Designing a minibinder against a DUF6438 domain protein

The target was a DUF6438 domain-containing protein from Schleiferiaceae, and the sequence used may represent just one domain of it.

Target sequence: MKNFQKLTIIALLAAFSACKSTSNTTARALKGNKPFVISLERTPCFGTCPVYKVSIHSDGKIEYSGKDFANPKGEYETYIPLTEVEVLRKAIIEANFVNLADTYDNMYISDLPSVITTLTVEGKQVKSIKNRYNPPPQLVKLEVLIDNIWRKELEVKE

The design began from an 83-residue minibinder: MKKELEEFVKELEKNYDNFEEVIERYKDSPFLRELMTSFLHLRGGFASYKEAEENAEEYLKKNFEIYKKSFKNYAKGYLEALQ

This is the structural model for those sequences.
Amino acid sequence: MKNFQKLTIIALLAAFSACKSTSNTTARALKGNKPFVISLERTPCFGTCPVYKVSIHSDGKIEYSGKDFANPKGEYETYIPLTEVEVLRKAIIEANFVNLADTYDNMYISDLPSVITTLTVEGKQVKSIKNRYNPPPQLVKLEVLIDNIWRKELEVKE
Amino acid sequence: MKKELEEFVKELEKNYDNFEEVIERYKDSPFLRELMTSFLHLRGGFASYKEAEENAEEYLKKNFEIYKKSFKNYAKGYLEALQ
Repeated sequence: MKNFQKLTIIALLAAFSACKSTSNTTARALKGNKPFVISLERTPCFGTCPVYKVSIHSDGKIEYSGKDFANPKGEYETYIPLTEVEVLRKAIIEANFVNLADTYDNMYISDLPSVITTLTVEGKQVKSIKNRYNPPPQLVKLEVLIDNIWRKELEVKE
Repeated sequence: MKKELEEFVKELEKNYDNFEEVIERYKDSPFLRELMTSFLHLRGGFASYKEAEENAEEYLKKNFEIYKKSFKNYAKGYLEALQ
């Protein structure tokens, strides 16, 4: 009887955990130590918007390409600690990135650049979001974190 | 920075129809200046962070109706990213 009650309690806890994991598609996609790449690209605008693409790999590698008006300009590679990768992984999951809309836009505003954020897991793209206008705050949080990570390593300070 | 940004976000949500007044009230805050600068550096056609910083307040005020919803969400996400 004691072993039966322990099994019941464990099953309840497992079901509770499984239910939470099932409700977050992004947590399932990144479950375990699955390798991922998250990239952020800023597109041109009419004007002098910084144009760049950065990819942050789950092994800590950052690949950066800066073009017009970017700081820095050019191609760079650097590495971050795995503790920072785990902060990023948690932020992707907390945003429930995979379940967000594919696009945040306003058709009446034509001159804004887009922020394109793309998640690749085990070499396969699982979500890409084009954000031009009024993203939800959790997407903004993720975008700011991505930018803060690479800027800490590569941005030229005055 | 964190408490001042929290107050600013609350004021934006509470006084959304008076967005310009809220910006004006906090215009001398280094934290609001950084927030506006980072927002507009990425969206507003400025070639450098310094150029965005020098023009951020005027540009945002001139374009309030276009940006106010997006800027409010940016401010909330930025604050959460600092946590």

The site spanned a target helix bearing P137, V140, K141 and V144, loops containing T48, I109, L112 and R132 to P135, and the strand residue R42. The binder laid its fourth helix along the target helix and adjoining loops, while the end of its third helix and the following loop reached R42, R132 and T48. All structures and binding effects described here were computed, not measured in a laboratory. Each mutant was compared with the parent sequence, meaning the best design up to that point.

The first mutant carried Y74->A, removing a ring in the binder's fourth helix that rested on target V140. It came out far behind in the prediction, and no reliable binding pose emerged. Alanine was probably too short to cover the valine, leaving a hole in a hydrophobic contact.

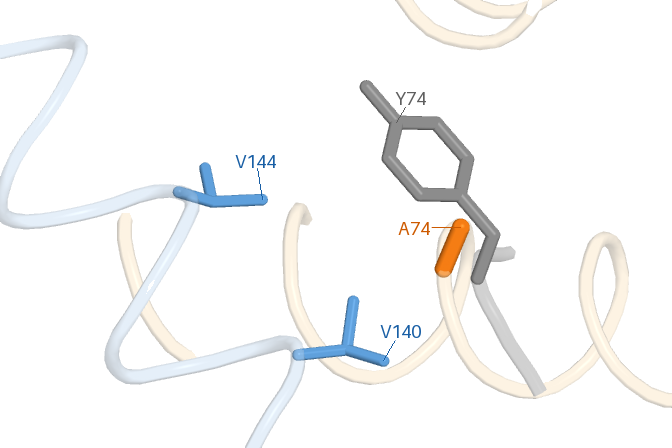
Y74->A beside target V140 and V144, with the old side chain in gray, the new one in orange and target residues in blue. Dashes in these pictures mark polar contacts in a single prediction; the description keeps to bonds found in a majority of the models.

The next mutant paired G77->S with A81->Q in the same helix. Binder G77 had only grazed target P137, V140 and K141, while A81 sat against K141 and V144. Predicted affinity was much lower, with no dependable placement of the binder. Larger, polar side chains may have crowded the two helices, though either swap could have been responsible.

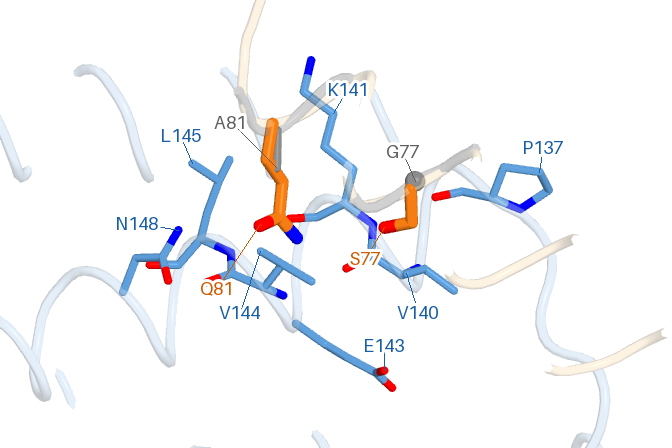
G77->S and A81->Q overlaid on the earlier pose, near target P137, V140, K141 and V144.

N73->R and E80->R followed. Binder N73 had hydrogen-bonded to target N134 and the P135 backbone and touched P137; E80 lay against target K141. This pair also fell far behind in the prediction and yielded no trustworthy complex. Arginine may have been too long for the asparagine's hydrogen bonds, or repelled by K141 when placed at position 80.

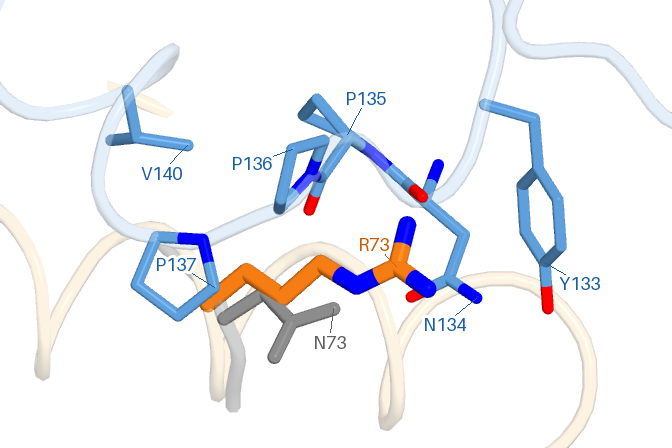
N73->R overlaid on the earlier pose, near target N134, P135 and P137.

Another mutant combined G45->Q, at a binder loop residue whose backbone bonded to target T48, with N73->W, at the asparagine facing N134, P135 and P137. Its predicted affinity was far lower and its pose uncertain. Tryptophan could have been too bulky, or the loop might have needed glycine's backbone freedom.

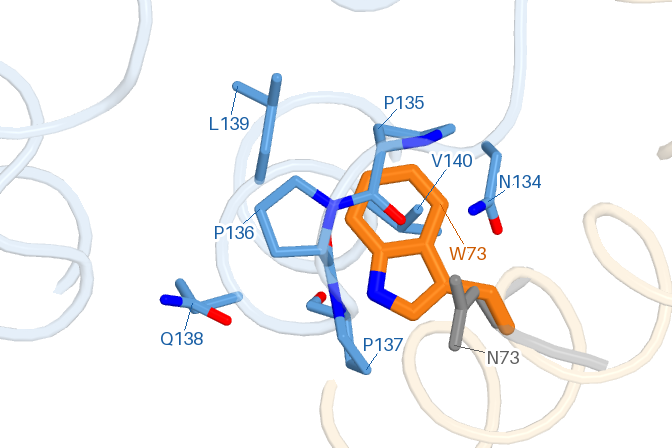
N73->W overlaid on the earlier pose, near target N134, P135 and P137.

G45->A, F46->I and A81->V came together. The first two binder residues had made backbone hydrogen bonds to target T48, and A81 met K141 and V144. The prediction put this mutant far behind, again without a credible pose. A distorted loop or a branched valine wedged between the helices might explain it.

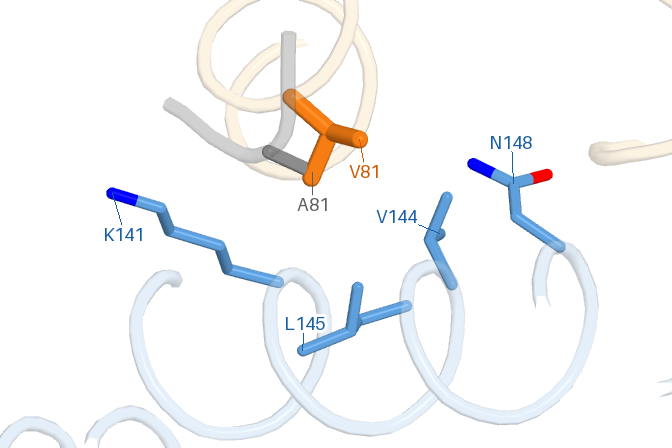
A81->V near target K141, V144 and L145.

The next swaps were L42->N and R43->Q in the third helix and A47->G in the loop. Binder L42 had leaned on target R42, binder R43 bonded to the R132 backbone, and A47 touched T48 and bonded to it through its backbone. The mutant came out ahead in the prediction and became the parent sequence.

Binder N42 kept the contact with target R42 and added a backbone hydrogen bond, whereas Q43 and G47 only brushed the target. The loop lost its backbone bonds to T48, and binder Y78 left V144. In exchange, binder Y49 bonded to R151, E51 bonded to T48, and Y67 met Y133. Removing a positive charge near several target arginines may have helped, but no swap was tested alone.

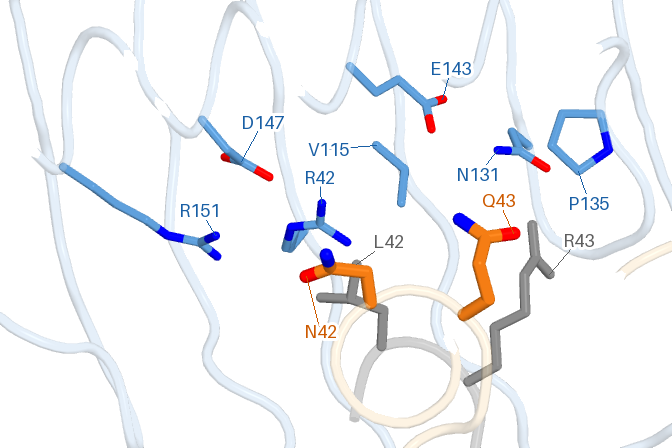
R43->Q and L42->N, with the old binder overlaid on the new pose, near target R42, N131, P135 and R151.

S70->D replaced a fourth-helix serine that nestled against target Y133 and N134 and hydrogen-bonded with N134, including its backbone. Predicted affinity dropped sharply, and the binder could not be placed reliably. This snug spot probably had no room for a larger, charged group that is costly to pull out of water.

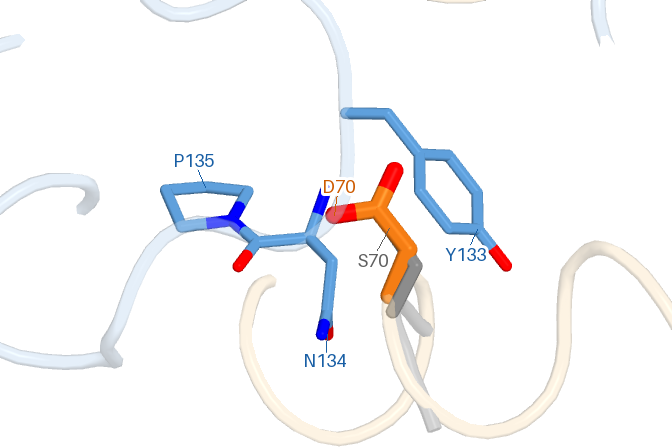
S70->D near target Y133, N134 and P135.

G44->I and I66->L were then combined. Binder G44, in the third helix, had scarcely reached target L112; I66, in the fourth, lay on I109 and made a backbone hydrogen bond to Y133. Predicted affinity was higher, and both swaps entered the parent sequence.

L66 preserved the old contacts, and I44 only skimmed L112 and P113. Binder Q43, however, now bonded to N131 and the R132 backbone and rested on P135. Replacing glycine may have steadied the helix and positioned Q43, although the leucine could also have contributed.

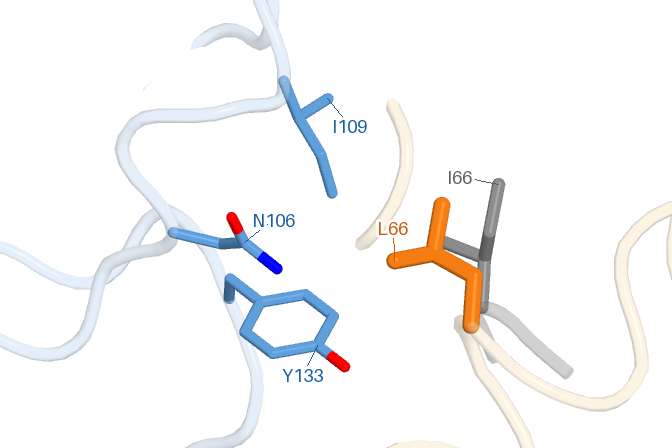
I66->L near target N106, I109 and Y133.

G77->K changed only the binder glycine lying just off target P137, V140 and K141. It came out far behind in the prediction, with no convincing pose. Together with the earlier serine mutant, this suggested that the glycine's sparse contacts concealed a tight fit with little space for a side chain.

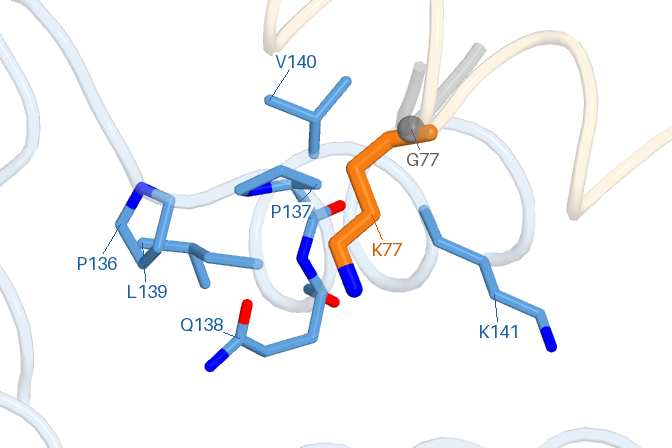
G77->K overlaid on the earlier pose, near target P137, V140 and K141.

Y67->F removed the hydroxyl from a fourth-helix ring that contacted target I109 and Y133. Predicted affinity was essentially unchanged, so the parent sequence stayed. F67 still met Y133 and touched L112 in place of I109, suggesting that the hydroxyl contributed little.

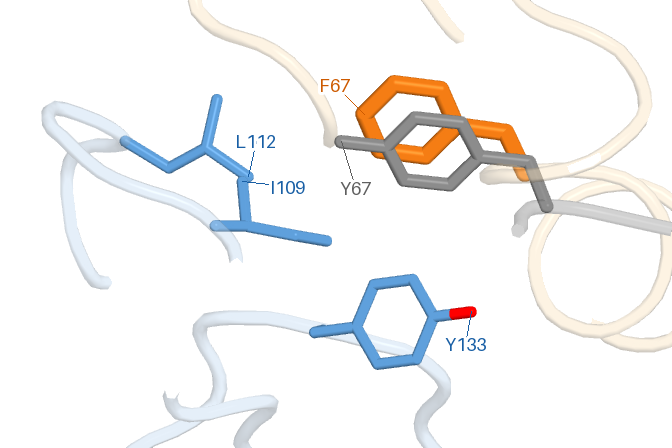
Y67->F near target I109, L112 and Y133.

The same Y67->F swap, at the ring facing I109 and Y133, was next joined by H41->Y, where a third-helix histidine had hardly touched target P50. The mutant came out about level in the prediction and was not kept. F67 shifted as before, and binder Y41 lay on R151 and bonded to E155. Binder N73 gained a bond to the P135 backbone, while Q43 lost its bond to R132. The added contacts evidently brought no net benefit.

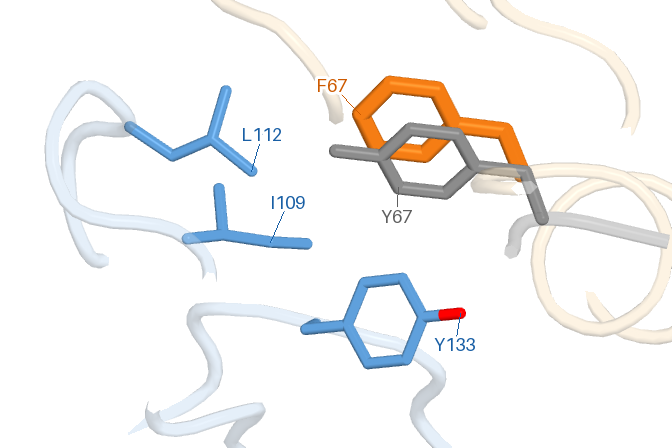
Y67->F, from the mutant also carrying H41->Y, near target I109, L112 and Y133.

Q43->R and Y74->N altered the binder glutamine engaging target N131, R132 and P135 and the tyrosine covering V140. Predicted affinity was much lower. Binder R43 formed a salt bridge with E143 but approached the like charge of target R42. N74 still touched V140, yet binder S70 lost much of its hold on Y133 and N134. Repulsion could have contributed, as could losing the ring, which would agree with the Y74->A result.

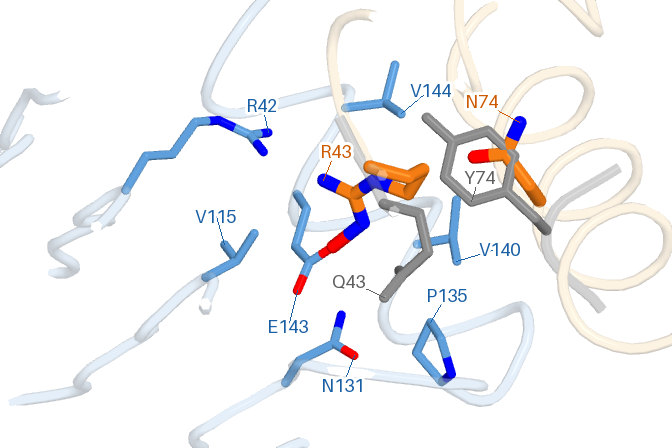
Q43->R and Y74->N near target R42, N131, V140 and E143.

K69->L and G77->Y changed two fourth-helix residues with only light contacts, K69 to target N134 and G77 to P137, V140 and K141. The mutant landed far behind in the prediction and lacked a well-defined pose. Crowding at position 77 would fit both other swaps there, though the leucine's role was not isolated.

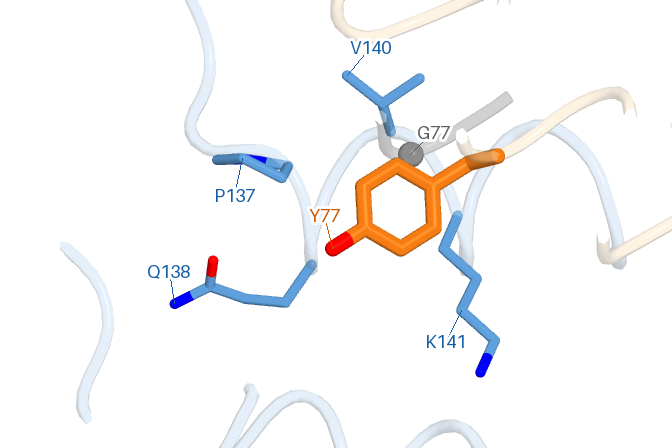
G77->Y near target P137, V140 and K141.

N42->D put a negative charge on the binder residue that touched target R42 and bonded to it through the backbone. It came out ahead in the prediction and became the parent sequence. D42 retained both contacts and formed a salt bridge with target R151. That attraction apparently outweighed repulsion from nearby target D147.

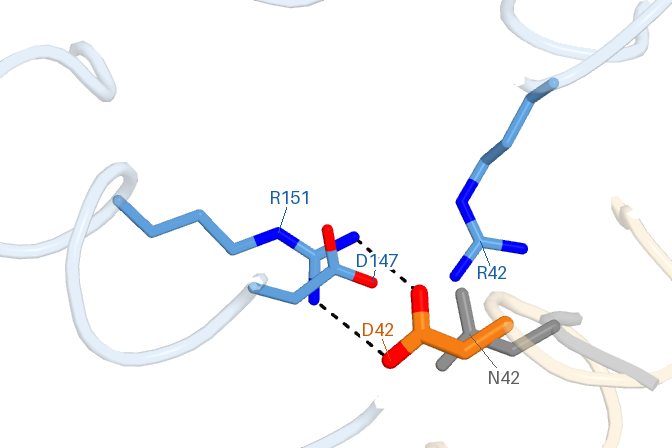
Binder N42->D near target R42, D147 and R151.

Another mutant carried I23->V, Y49->R and Y67->F. Binder I23, in the second helix, had no stable target contact; Y49, at the start of the fourth, bonded to R151 and E155; and Y67 lay on I109 and Y133. Predicted affinity was lower, so the parent sequence stood. Binder R49 lost the tyrosine's hydrogen bonds and sat near the like-charged R151, while G47 gained a backbone bond to T48. V23 stayed off the target and F67 shifted as before. Since Y67->F had been neutral, the arginine was the likeliest cause, though an effect of V23 on the fold remained possible.

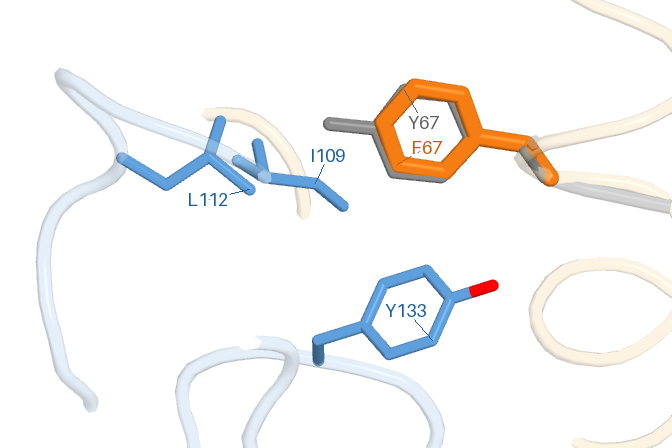
Y67->F, from the mutant also carrying I23->V and Y49->R, near target I109, L112 and Y133.

The best design overall carried L42->D, R43->Q, G44->I, A47->G and I66->L. It came out far ahead of the starting design in the prediction, with a confidently modelled interface.

Final sequence: MKKELEEFVKELEKNYDNFEEVIERYKDSPFLRELMTSFLHDQIGFGSYKEAEENAEEYLKKNFELYKKSFKNYAKGYLEALQ

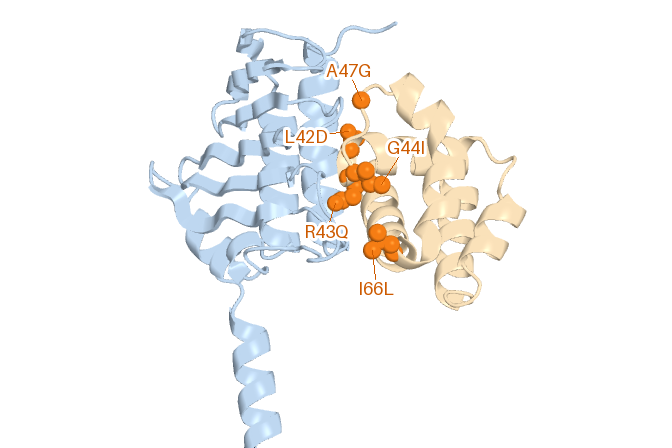
The final complex, with the target in pale blue, the binder in pale orange and side chains differing from the start as orange spheres.

For this target, the predictions favored a closely fitted fourth helix on the binder: a large ring at 74 over target V140, glycine at 77, and a small serine at 70 against Y133 and N134. Tyrosine and phenylalanine served equally at 67, beside an aliphatic residue at 66 on target I109. Binder N73 and A81 also seemed worth keeping, though they were changed only in combinations.

Toward the target's arginines, the predictions favored aspartate at binder position 42, paired with R151. With less direct evidence, they favored neutral hydrogen-bonding residues at 43 and 49, and isoleucine at 44 against target L112. The changes to avoid were added bulk at 77, an acid at 70, loss of the ring at 74 and, probably, positive charge facing target R42 or R151.